A lone lysine stood among acidic loops at the site addressed here, on the T9SS type A sorting domain-containing protein of Aquimarina sp. RZ0. The binder was an antibody Fv. All structures and binding effects described below were computed, and none was measured.

Target sequence: MLMFVLYIIDNNDTFDGINIYPNPIISTISISLEEINDSSVQIMNIIGNVIIDKKMESKMTHIDLQDMPKGMYLMRIRSNNKTVIKKVIKE

Starting Fv: VH: EVQLVESGGGLVKPGGSLKLSCAASGFTFSKYSMSWVRQTPEKRLELVAHIIRSGGNTYYPDTVKGRFTISRDNAKNTLYLQMSSLKSEDTAMYYCTRNDFKIQAMDYWGQGTTLTVSS VL: DIVMTQSHKFMSTSVGDRVSITCKASQDIGKQLAWYQQRPGQSPKLLIYSASSRYTGVPDRFTGSGSGTDFTFTISSVQAEDLAVYYCQQNYSNDETFGGGTKLEIK

Co-folded model of the target and the binder:
């Protein structure tokens, strides 16, 4: 987790065309992109295990997290040969 | 106050070229993707070009791909559309639009500039 | 390409009436649809995004509904200034295609 957070801070310029909401997450998280170009999203627990791995088919993706335990997760988004990791909180 | 002001429209013969400009003010230009949308004499709206915030990627529909080039200069707050190999069906009002990808909509439109392609 | 169809090119109504304009997508686009108003002599203006969300400053008489392929834009009590052409637009894909527009005439 710390390495991923430091990576985002150190590489904040790798991908900035993403909007993620709501955070904290109640049930569904939404991801909005400037464009679709070989785009995908992963959600990982704090240990780094991938829980969700989804190809993004449109400029707007909705992921249902209603059944996930409350806590902190990492979201990795790949698009346009760039990667961003964001911290998200499930309540 | 958000403003988008298009310029550079005019009368051009088929096969000709023209470059449109859009001057942006009242917002942080580099934080928004931008598009050109044209409105034909029949009042149809068509996206003709899209550019992401950095300028690194663009999109064109097949009707203009290879003939139109969108670009932006974030230091000058200006969006451009270079048009070449113009056809009569390119006759339209050309709008500069600001795209808010968080809501996935074109939330501000300029007043437009008219291109007429006629022999 | 995703084709957006507004089946009625023209609609006539009276002040105070309720009017609904329809838009159909050629494939499931979820709620990735916007509505624009273009008054005579003016540029288009965003009214509704995400199928049903009202943009800032838009009066509450304007509403949107639907998901998937079938979408509806409703004016609950038409006013004289609502004379305009109304366009839907999909933003599911990069091509972001528009419907053909529906001109609302106020009697």
């Amino acid at each position: 987790m710390l390495m991923f957070v430091l990576y985002i801070i150190d590489n904040n310029d790798t991908f900035d065309g993403i909007n993620i909401y709501p955070n904290p997450i109640i049930s569904t998280i939404s991801i909005s992109l400037e464009e679709i170009n070989d785009s995908s999203v992963q959600i990982m627990n704090i240990i780094g295990n991938v829980i969700i791995d989804k190809k993004m088919e449109s400029k707007m993706t909705h992921i249902d997290l209603q059944d996930m335990p409350k806590g902190m997760y990492l979201m990795r988004i790949r698009s346009n040969n760039k990667t961003v990791i964001k911290k998200v909180i499930k309540e | 106050e958000v403003q988008l002001v298009e310029s550079g429209g005019g009368l051009v013969k088929p096969g000709g070229s023209l470059k449109l400009s859009c001057a942006a003010s009242g917002f942080t230009f580099s934080k928004y993707s931008m598009s050109w949308v044209r409105q034909t004499p029949e009042k149809r709206l068509e996206l003709v070009a899209h550019i992401i915030r950095s300028g690194g990627n663009t999109y064109y529909p097949d009707t203009v791909k290879g003939r139109f080039t969108i670009s932006r200069d974030n230091a000058k707050n200006t969006l451009y559309l270079q048009m070449s190999s113009l056809k009569s069906e390119d006759t339209a009002m050309y709008y500069c639009t600001r795209n808010d990808f968080k809501i996935q909509a074109m939330d501000y439109w300029g007043q437009g500039t008219t291109l007429t392609v006629s022999s | 390409d995703i084709v957006m169809t507004q089946s009625h090119k023209f609609m006539s109504t009276s002040v105070g009436d309720r009017v609904s304009i329809t838009c159909k997508a050629s494939q499931d686009i979820g709620k990735q649809l916007a509505w624009y108003q273009q008054r005579p002599g003016q540029s288009p203006k965003l009214l509704i995004y995400s199928a049903s969300s009202r943009y800032t400053g838009v009066p509450d008489r304007f509403t949107g509904s639907g998901s998937g392929t079938d979408f509806t834009f409703t004016i609950s009590s038409v006013q004289a200034e609502d004379l305009a052409v109304y366009y839907c637009q999909q933003n599911y894909s990069n091509d972001e295609t528009f419907g053909g527009g529906t001109k609302l005439e106020i009697k």

Numbering ran sequentially along each chain; binder residues are marked VH or VL, and all others belong to the target. In the starting model, VH faced Glu34, Glu35 and the strands carrying Asn19 and Ser32, while VL ran alongside Ser58, Lys59 and Met60. Each variant was made from, and compared with, the best design so far, termed the parent.

The first variant was VL N94S + E96W. In CDR-L3, VL Asn94 had rested on Glu35 and hydrogen-bonded to the Ile36 backbone, and VL Glu96 had formed a salt bridge with Lys59. Predicted affinity turned out about unchanged, and the parent was kept. Neither new residue held a steady contact, and VL Tyr92 traded its backbone bond with Lys59 for one with Ser58. VH Ser33 gained a hydrogen bond to Glu34 and VH Gln104 reached Met60, which may have offset the losses.

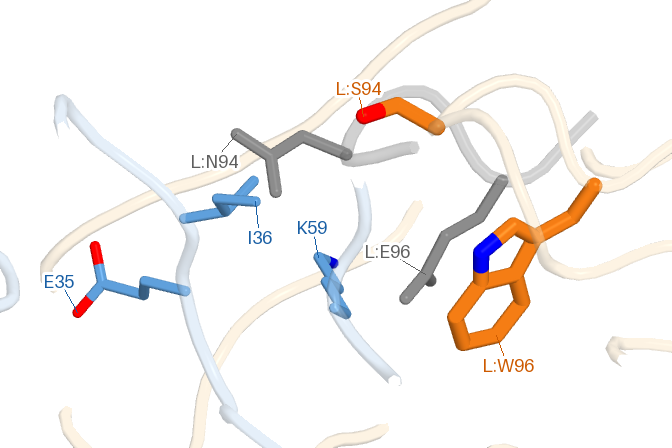
VL N94S + E96W near Glu35, Ile36 and Lys59, with old side chains gray, new ones orange and target residues blue. These views use one predicted model apiece and draw its polar contacts as dashes; some don't hold up in repeat predictions, and the text doesn't count them.

VH Q104G removed a CDR-H3 side chain that had lain against Lys59 and hydrogen-bonded to Ser32 and the backbones of Leu33 and Lys59. The variant retained the parent's predicted affinity and was not adopted. Glycine made no lasting contact, but VL Asn91 now packed and hydrogen-bonded with Lys59, perhaps compensating.

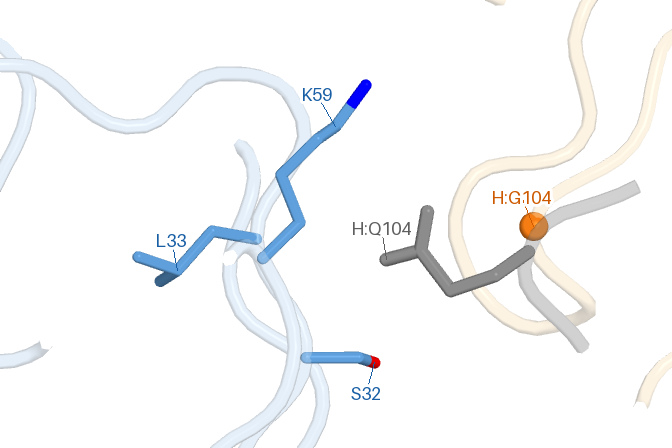
VH Q104G beside Ser32, Leu33 and Lys59.

VH F101Y + VL N91G altered both CDR3 loops. VH Phe101 had covered Gly17, Ile18, Asn19, Ser32, Leu33 and Glu34, with a backbone hydrogen bond to Ser32; VL Asn91 had only grazed Lys59. Computationally, the variant bound comparably to the parent, which remained in place. Tyrosine covered the same surface without the Ser32 bond, glycine stayed marginal, and VH Gln104 gained a hydrogen bond to Lys59. The similar footprints of the rings probably explained the similar result.

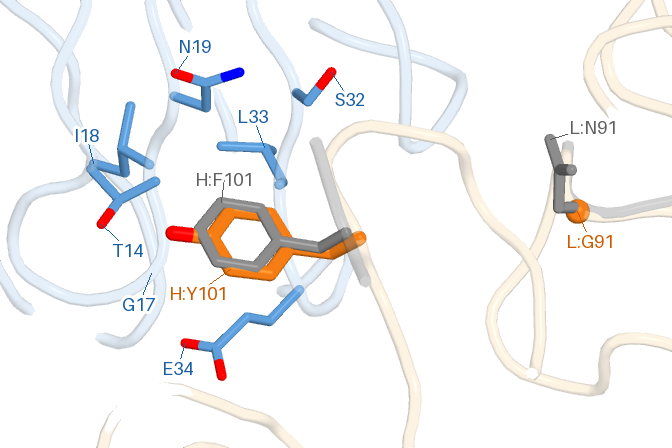
VH F101Y + VL N91G, shown with Thr14, Gly17 to Asn19 and Ser32 to Glu34.

VH N57Y replaced a CDR-H2 asparagine that had leaned on Glu35 and hydrogen-bonded to Glu35 and Asn80. Predicted binding was essentially level, and the mutation was dropped. The ring lay against Glu35, Asn37 and Asn80, apparently exchanging hydrogen bonds for packing of similar worth.

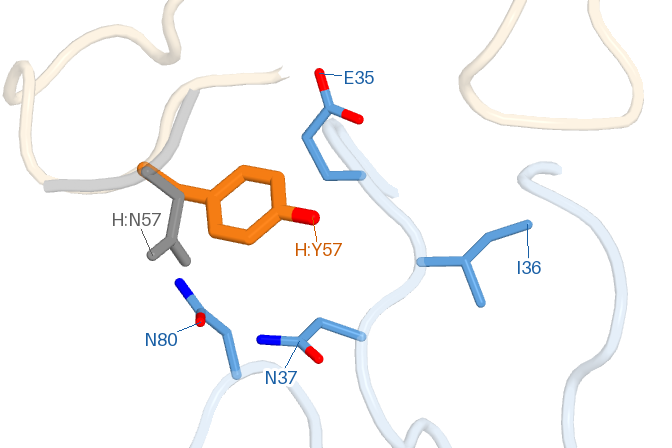
VH N57Y near Glu35, Ile36, Asn37 and Asn80.

VL Q32L changed a CDR-L1 glutamine that had hydrogen-bonded to Ser58 and touched Met60. Modelled affinity came out about the same, so the parent stood. Leucine kept only the Met60 contact, suggesting that the hydrogen bond was dispensable when a nonpolar side chain met the methionine.

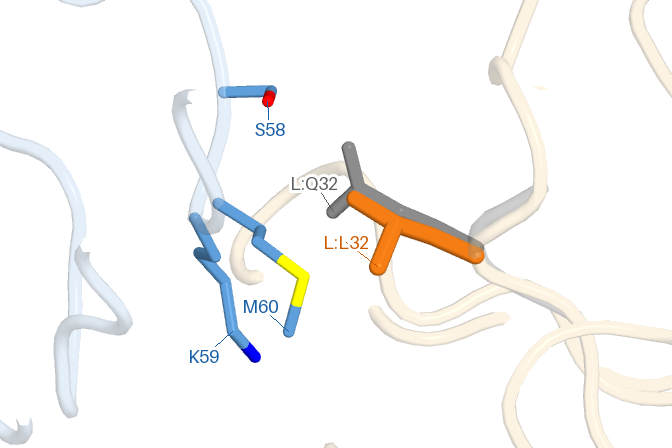
VL Q32L beside Ser58, Lys59 and Met60, with the old binder laid onto the new pose.

In VH I52K + K102Q, the outgoing CDR-H2 isoleucine had sat against Glu34 and Glu35, and the CDR-H3 lysine against Asn19. Predicted affinity was diminished, and the pair was rejected. The variant could not be placed reliably on the target, so contacts offered no explanation. Either the loss of a compact, branched side chain or the relocation of positive charge could have been responsible.

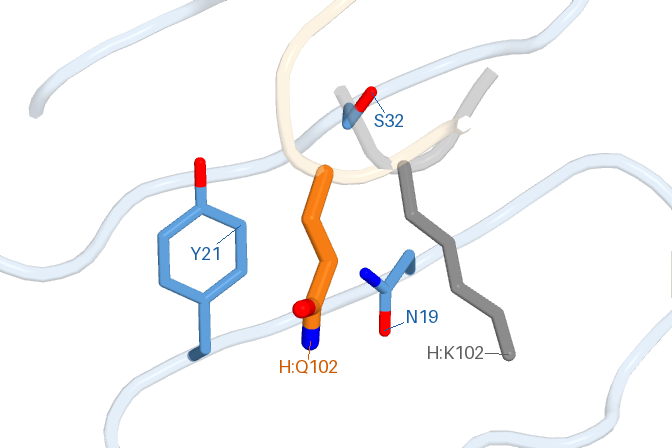
VH K102Q near Asn19, Tyr21 and Ser32.

VH N57S + VL S93D shortened the asparagine bonded to Glu35 and Asn80 and replaced a CDR-L3 serine at the fringe of Lys59. In the prediction, this variant bound more favorably than the parent and succeeded it. VH Ser57 kept just the hydrogen bond to Glu35, while VL Asp93 brushed Ile36 and Lys59. A small hydroxyl may have suited the glutamate, or the new carboxylate may have attracted the lysine from a distance; the mutations were not tested separately.

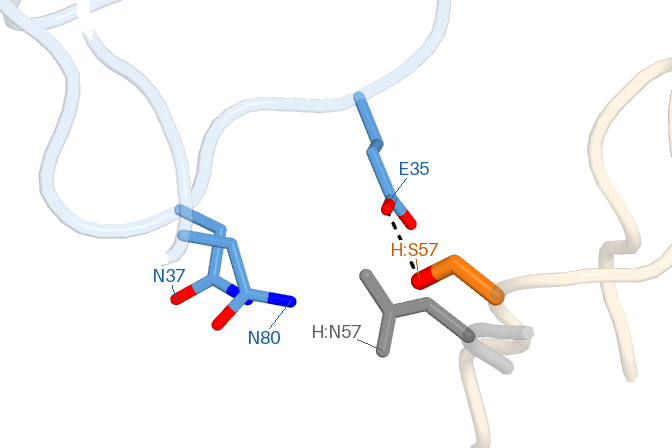
VH N57S near Glu35, Asn37 and Asn80.

VH T58N + Q104E changed a CDR-H2 threonine that scarcely met Glu35, together with the glutamine bonded to Ser32, Leu33 and Lys59. The computed result was weaker binding, and neither mutation was kept. VH Asn58 remained peripheral, while VH Glu104 still lay on Lys59 but lost the hydrogen bonds. Since glycine had been tolerated there, lost bonds alone seemed an insufficient cause. A carboxylate, unable to donate to backbone carbonyls, may have been costly to bury, although VH T58N could have contributed.

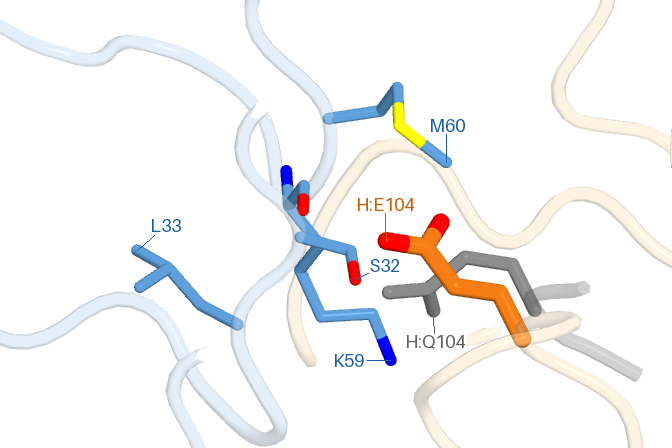
VH Q104E with Ser32, Leu33, Lys59 and Met60.

VH Y59W + VL Q32R enlarged a CDR-H2 tyrosine at the edge of Glu35 and the glutamine touching Ser58 and Met60. Predicted affinity proved far lower, and the parent was retained. No dependable model of the complex emerged. Arginine near Lys59 might have brought repulsion, or tryptophan might have crowded the interface, but neither idea could be checked.

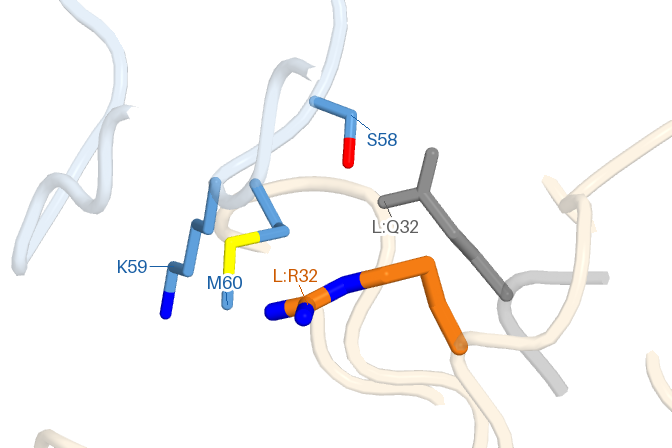
VL Q32R near Ser58, Lys59 and Met60.

VH K102R exchanged the lysine resting on Asn19 for another long, basic residue. Affinity was predicted to hold at the parent's level, and the variant was set aside. Arginine lay on Asn19 as lysine had, consistent with a conservative substitution.

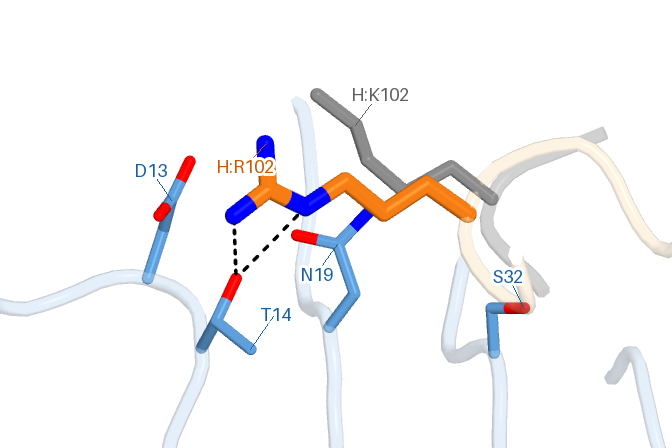
VH K102R with Asp13, Thr14, Asn19 and Ser32.

VH I52L + VL Y92G changed the isoleucine on Glu34 and Glu35 and a CDR-L3 tyrosine that had packed against Glu57 and Ser58 while pairing its backbone with that of Lys59. Computationally, the variant bound less well than the parent and was discarded. Glycine preserved only the backbone bond, VL Asn91 gained a hydrogen bond to Lys59, and leucine additionally reached Asp16. However, VH Arg53 lost its packing and backbone bond with Glu34, and VH Lys102 left Asn19. Both the missing ring and the disturbed CDR-H2 were plausible causes.

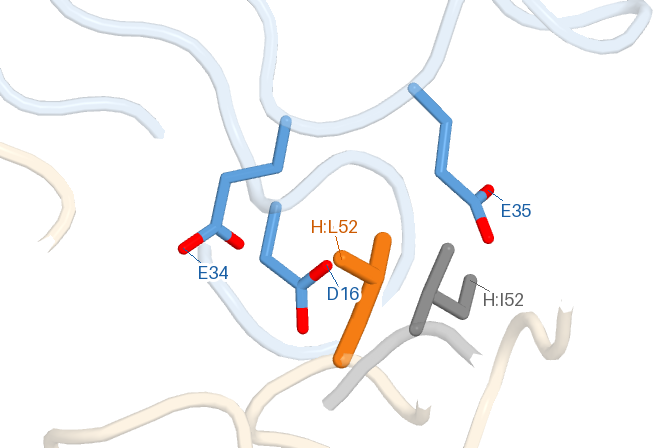
VH I52L beside Asp16, Glu34 and Glu35.

VH K102R + VL N91S revisited the lysine on Asn19 and the asparagine that barely reached Lys59. Predicted binding improved, and this variant became the parent. Arginine again rested on Asn19 and serine hardly met Lys59, so the contacts did not explain the gain. Because VH K102R alone had been neutral in the same parent, the benefit presumably required VL N91S, by itself or in combination.

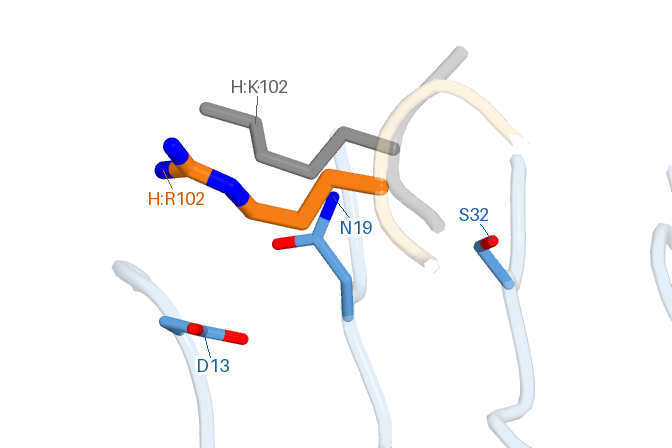
VH K102R near Asp13, Asn19 and Ser32.

VH T58S trimmed a methyl group from the threonine at the margin of Glu35. Computed affinity turned out about equal, and the parent stayed. Serine was just as peripheral, suggesting that the methyl contributed little.

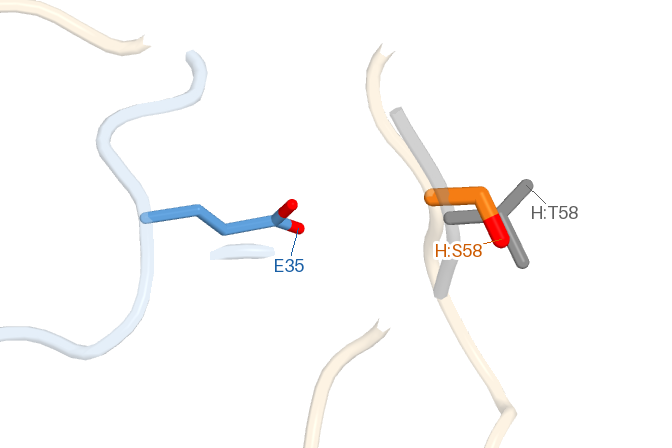
VH T58S beside Glu35.

VL N94D put a charge on the residue that had packed against Glu35 and bonded to the Ile36 backbone. Predicted affinity fell below the parent's, and the mutation was rejected. Aspartate only skimmed Ile36 and Lys59, and Lys59 lost its backbone bond with VL Tyr92 and its packing with VL Glu96. New contacts from VH Ser33 to Glu34 and VH Gln104 to Met60 evidently did not compensate. The earlier serine-containing variant had shifted similarly without penalty, pointing to repulsion from Glu35 or from the already acidic CDR-L3.

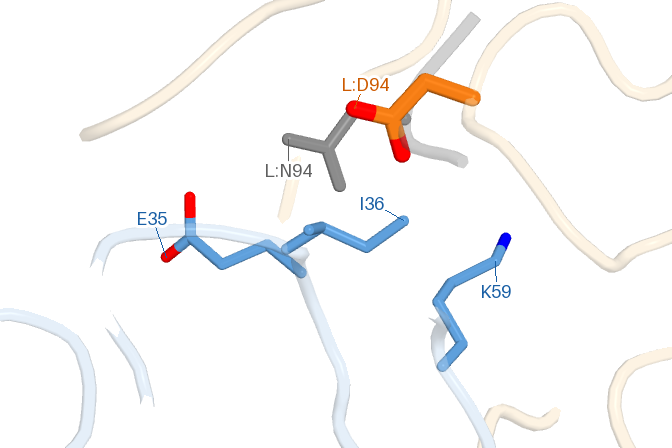
VL N94D with Glu35, Ile36 and Lys59.

VH S57R lengthened the serine hydrogen-bonded to Glu35. In the model, the variant bound unfavorably compared with the parent and was not kept. Yet arginine formed a salt bridge with Glu35, a hydrogen bond to Asn80 and packing with both, and VH Arg102 reached Thr14. These contacts did not account for the decline; the cost of desolvating and ordering a flexible, charged side chain may have outweighed them.

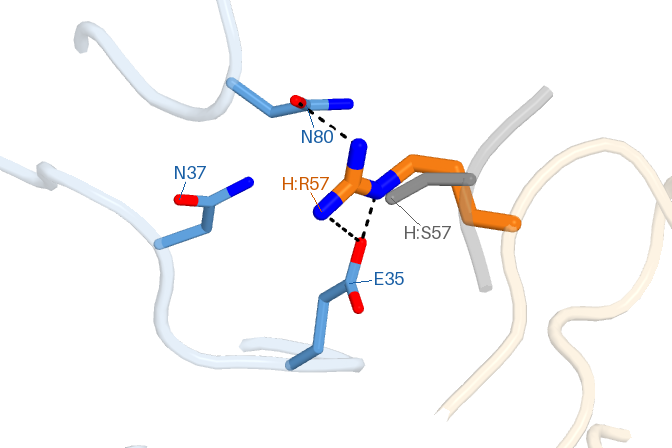
VH S57R near Glu35, Asn37 and Asn80.

VH I52L, now alone, reshaped the side chain lying on Glu34 and Glu35. Predicted binding weakened, leaving the parent in place. Leucine touched only Glu34, and VH Arg53 again lost its packing and backbone bond with that residue, although VH Ser33 gained a bond to Glu34 and VL Asp93 a backbone bond to Lys59. The recurring loss suggested that isoleucine's branching helped seat CDR-H2 against Glu34.

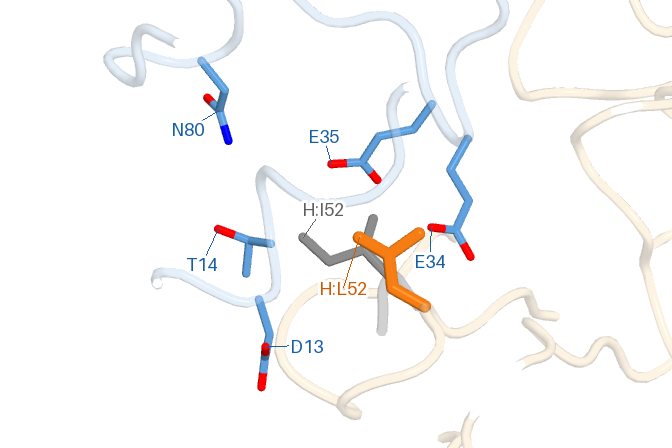
VH I52L with Asp13, Thr14, Glu34, Glu35 and Asn80.

VH F101V removed the ring spanning Gly17 to Asn19 and Ser32 to Glu34. Predicted affinity turned out higher, and the variant became the parent. Valine gave up Gly17 to Asn19 but kept the packing on Ser32 to Glu34 and the backbone bond to Ser32. VH His50 newly packed against Glu34 and hydrogen-bonded to Glu35, so the smaller residue may have let VH settle closer to the glutamates.

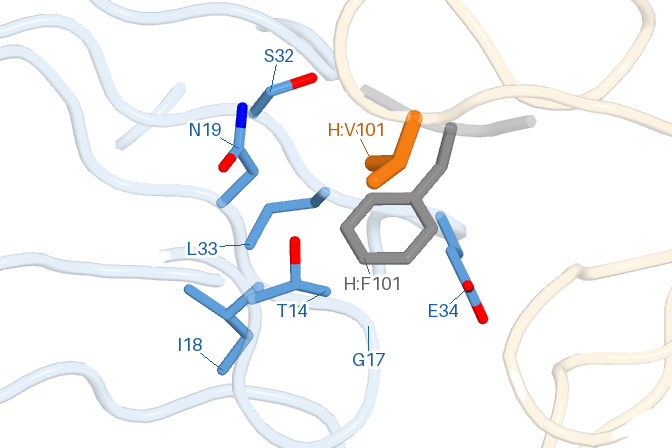
VH F101V with Thr14, Gly17 to Asn19 and Ser32 to Glu34.

VH S33A + VL N94D changed a CDR-H1 serine that had lain against Glu34 and the asparagine contacting Glu35 and Ile36. Predicted affinity was greatly diminished, and the variant was rejected. Its placement was too uncertain to assign contacts. VL N94D had already been unfavorable alone, and removing a hydroxyl beside Glu34 may have compounded that, although VH S33A was never isolated.

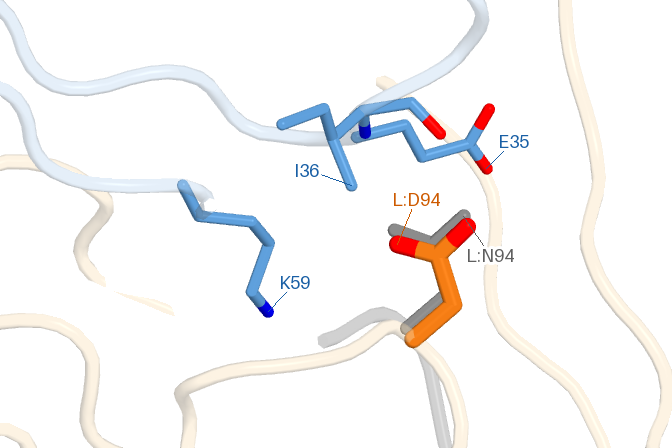
VL N94D near Glu35, Ile36 and Lys59, with the variant laid onto the earlier design's pose.

The best design carried VH N57S + F101V + K102R and VL N91S + S93D. It was predicted to bind far better than the starting Fv, and its interface, which included a salt bridge from VH Arg102 to Asp13, was modelled with moderate confidence.

Final Fv: VH: EVQLVESGGGLVKPGGSLKLSCAASGFTFSKYSMSWVRQTPEKRLELVAHIIRSGGSTYYPDTVKGRFTISRDNAKNTLYLQMSSLKSEDTAMYYCTRNDVRIQAMDYWGQGTTLTVSS VL: DIVMTQSHKFMSTSVGDRVSITCKASQDIGKQLAWYQQRPGQSPKLLIYSASSRYTGVPDRFTGSGSGTDFTFTISSVQAEDLAVYYCQQSYDNDETFGGGTKLEIK

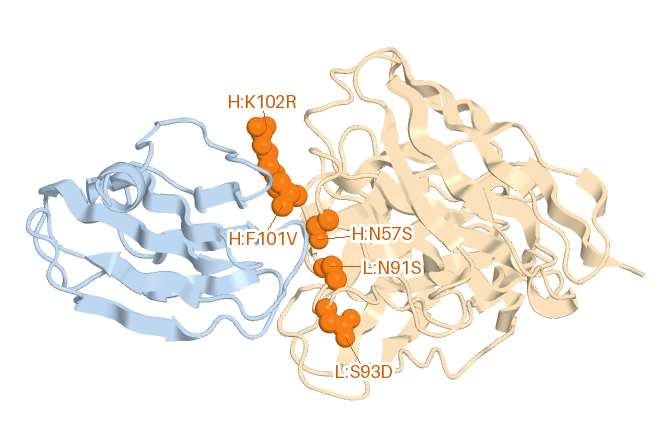
The final complex, with the target pale blue, the binder pale orange and side chains that differ from the start as orange spheres.

Overall, the predictions favored a close fit around Glu34 and Glu35: isoleucine at VH 52, a salt-bridging arginine at VH 53, and compact polar residues at VH 33, VH 50, VH 57 and VL 94. They preferred valine to phenylalanine at VH 101, against Ser32 and Leu33, and accommodated a long basic residue at VH 102, near Asn19. Around Lys59, the favored design combined the backbone bond from VL Tyr92, the salt bridge from VL Glu96 and a neutral VH Gln104, although variants lacking these contacts could bind comparably in the models. Serine at VL 91 and aspartate at VL 93 were favored only as members of pairs.

The predictions argued against leucine at VH 52, arginine at VH 57 and aspartate at VL 94, each unfavorable alone. VH I52K + K102Q, VH T58N + Q104E, VH Y59W + VL Q32R and VH S33A + VL N94D were disfavored as combinations, as was VL Y92G alongside VH I52L. At this acidic site, neither an added salt bridge nor a larger footprint ensured better predicted binding.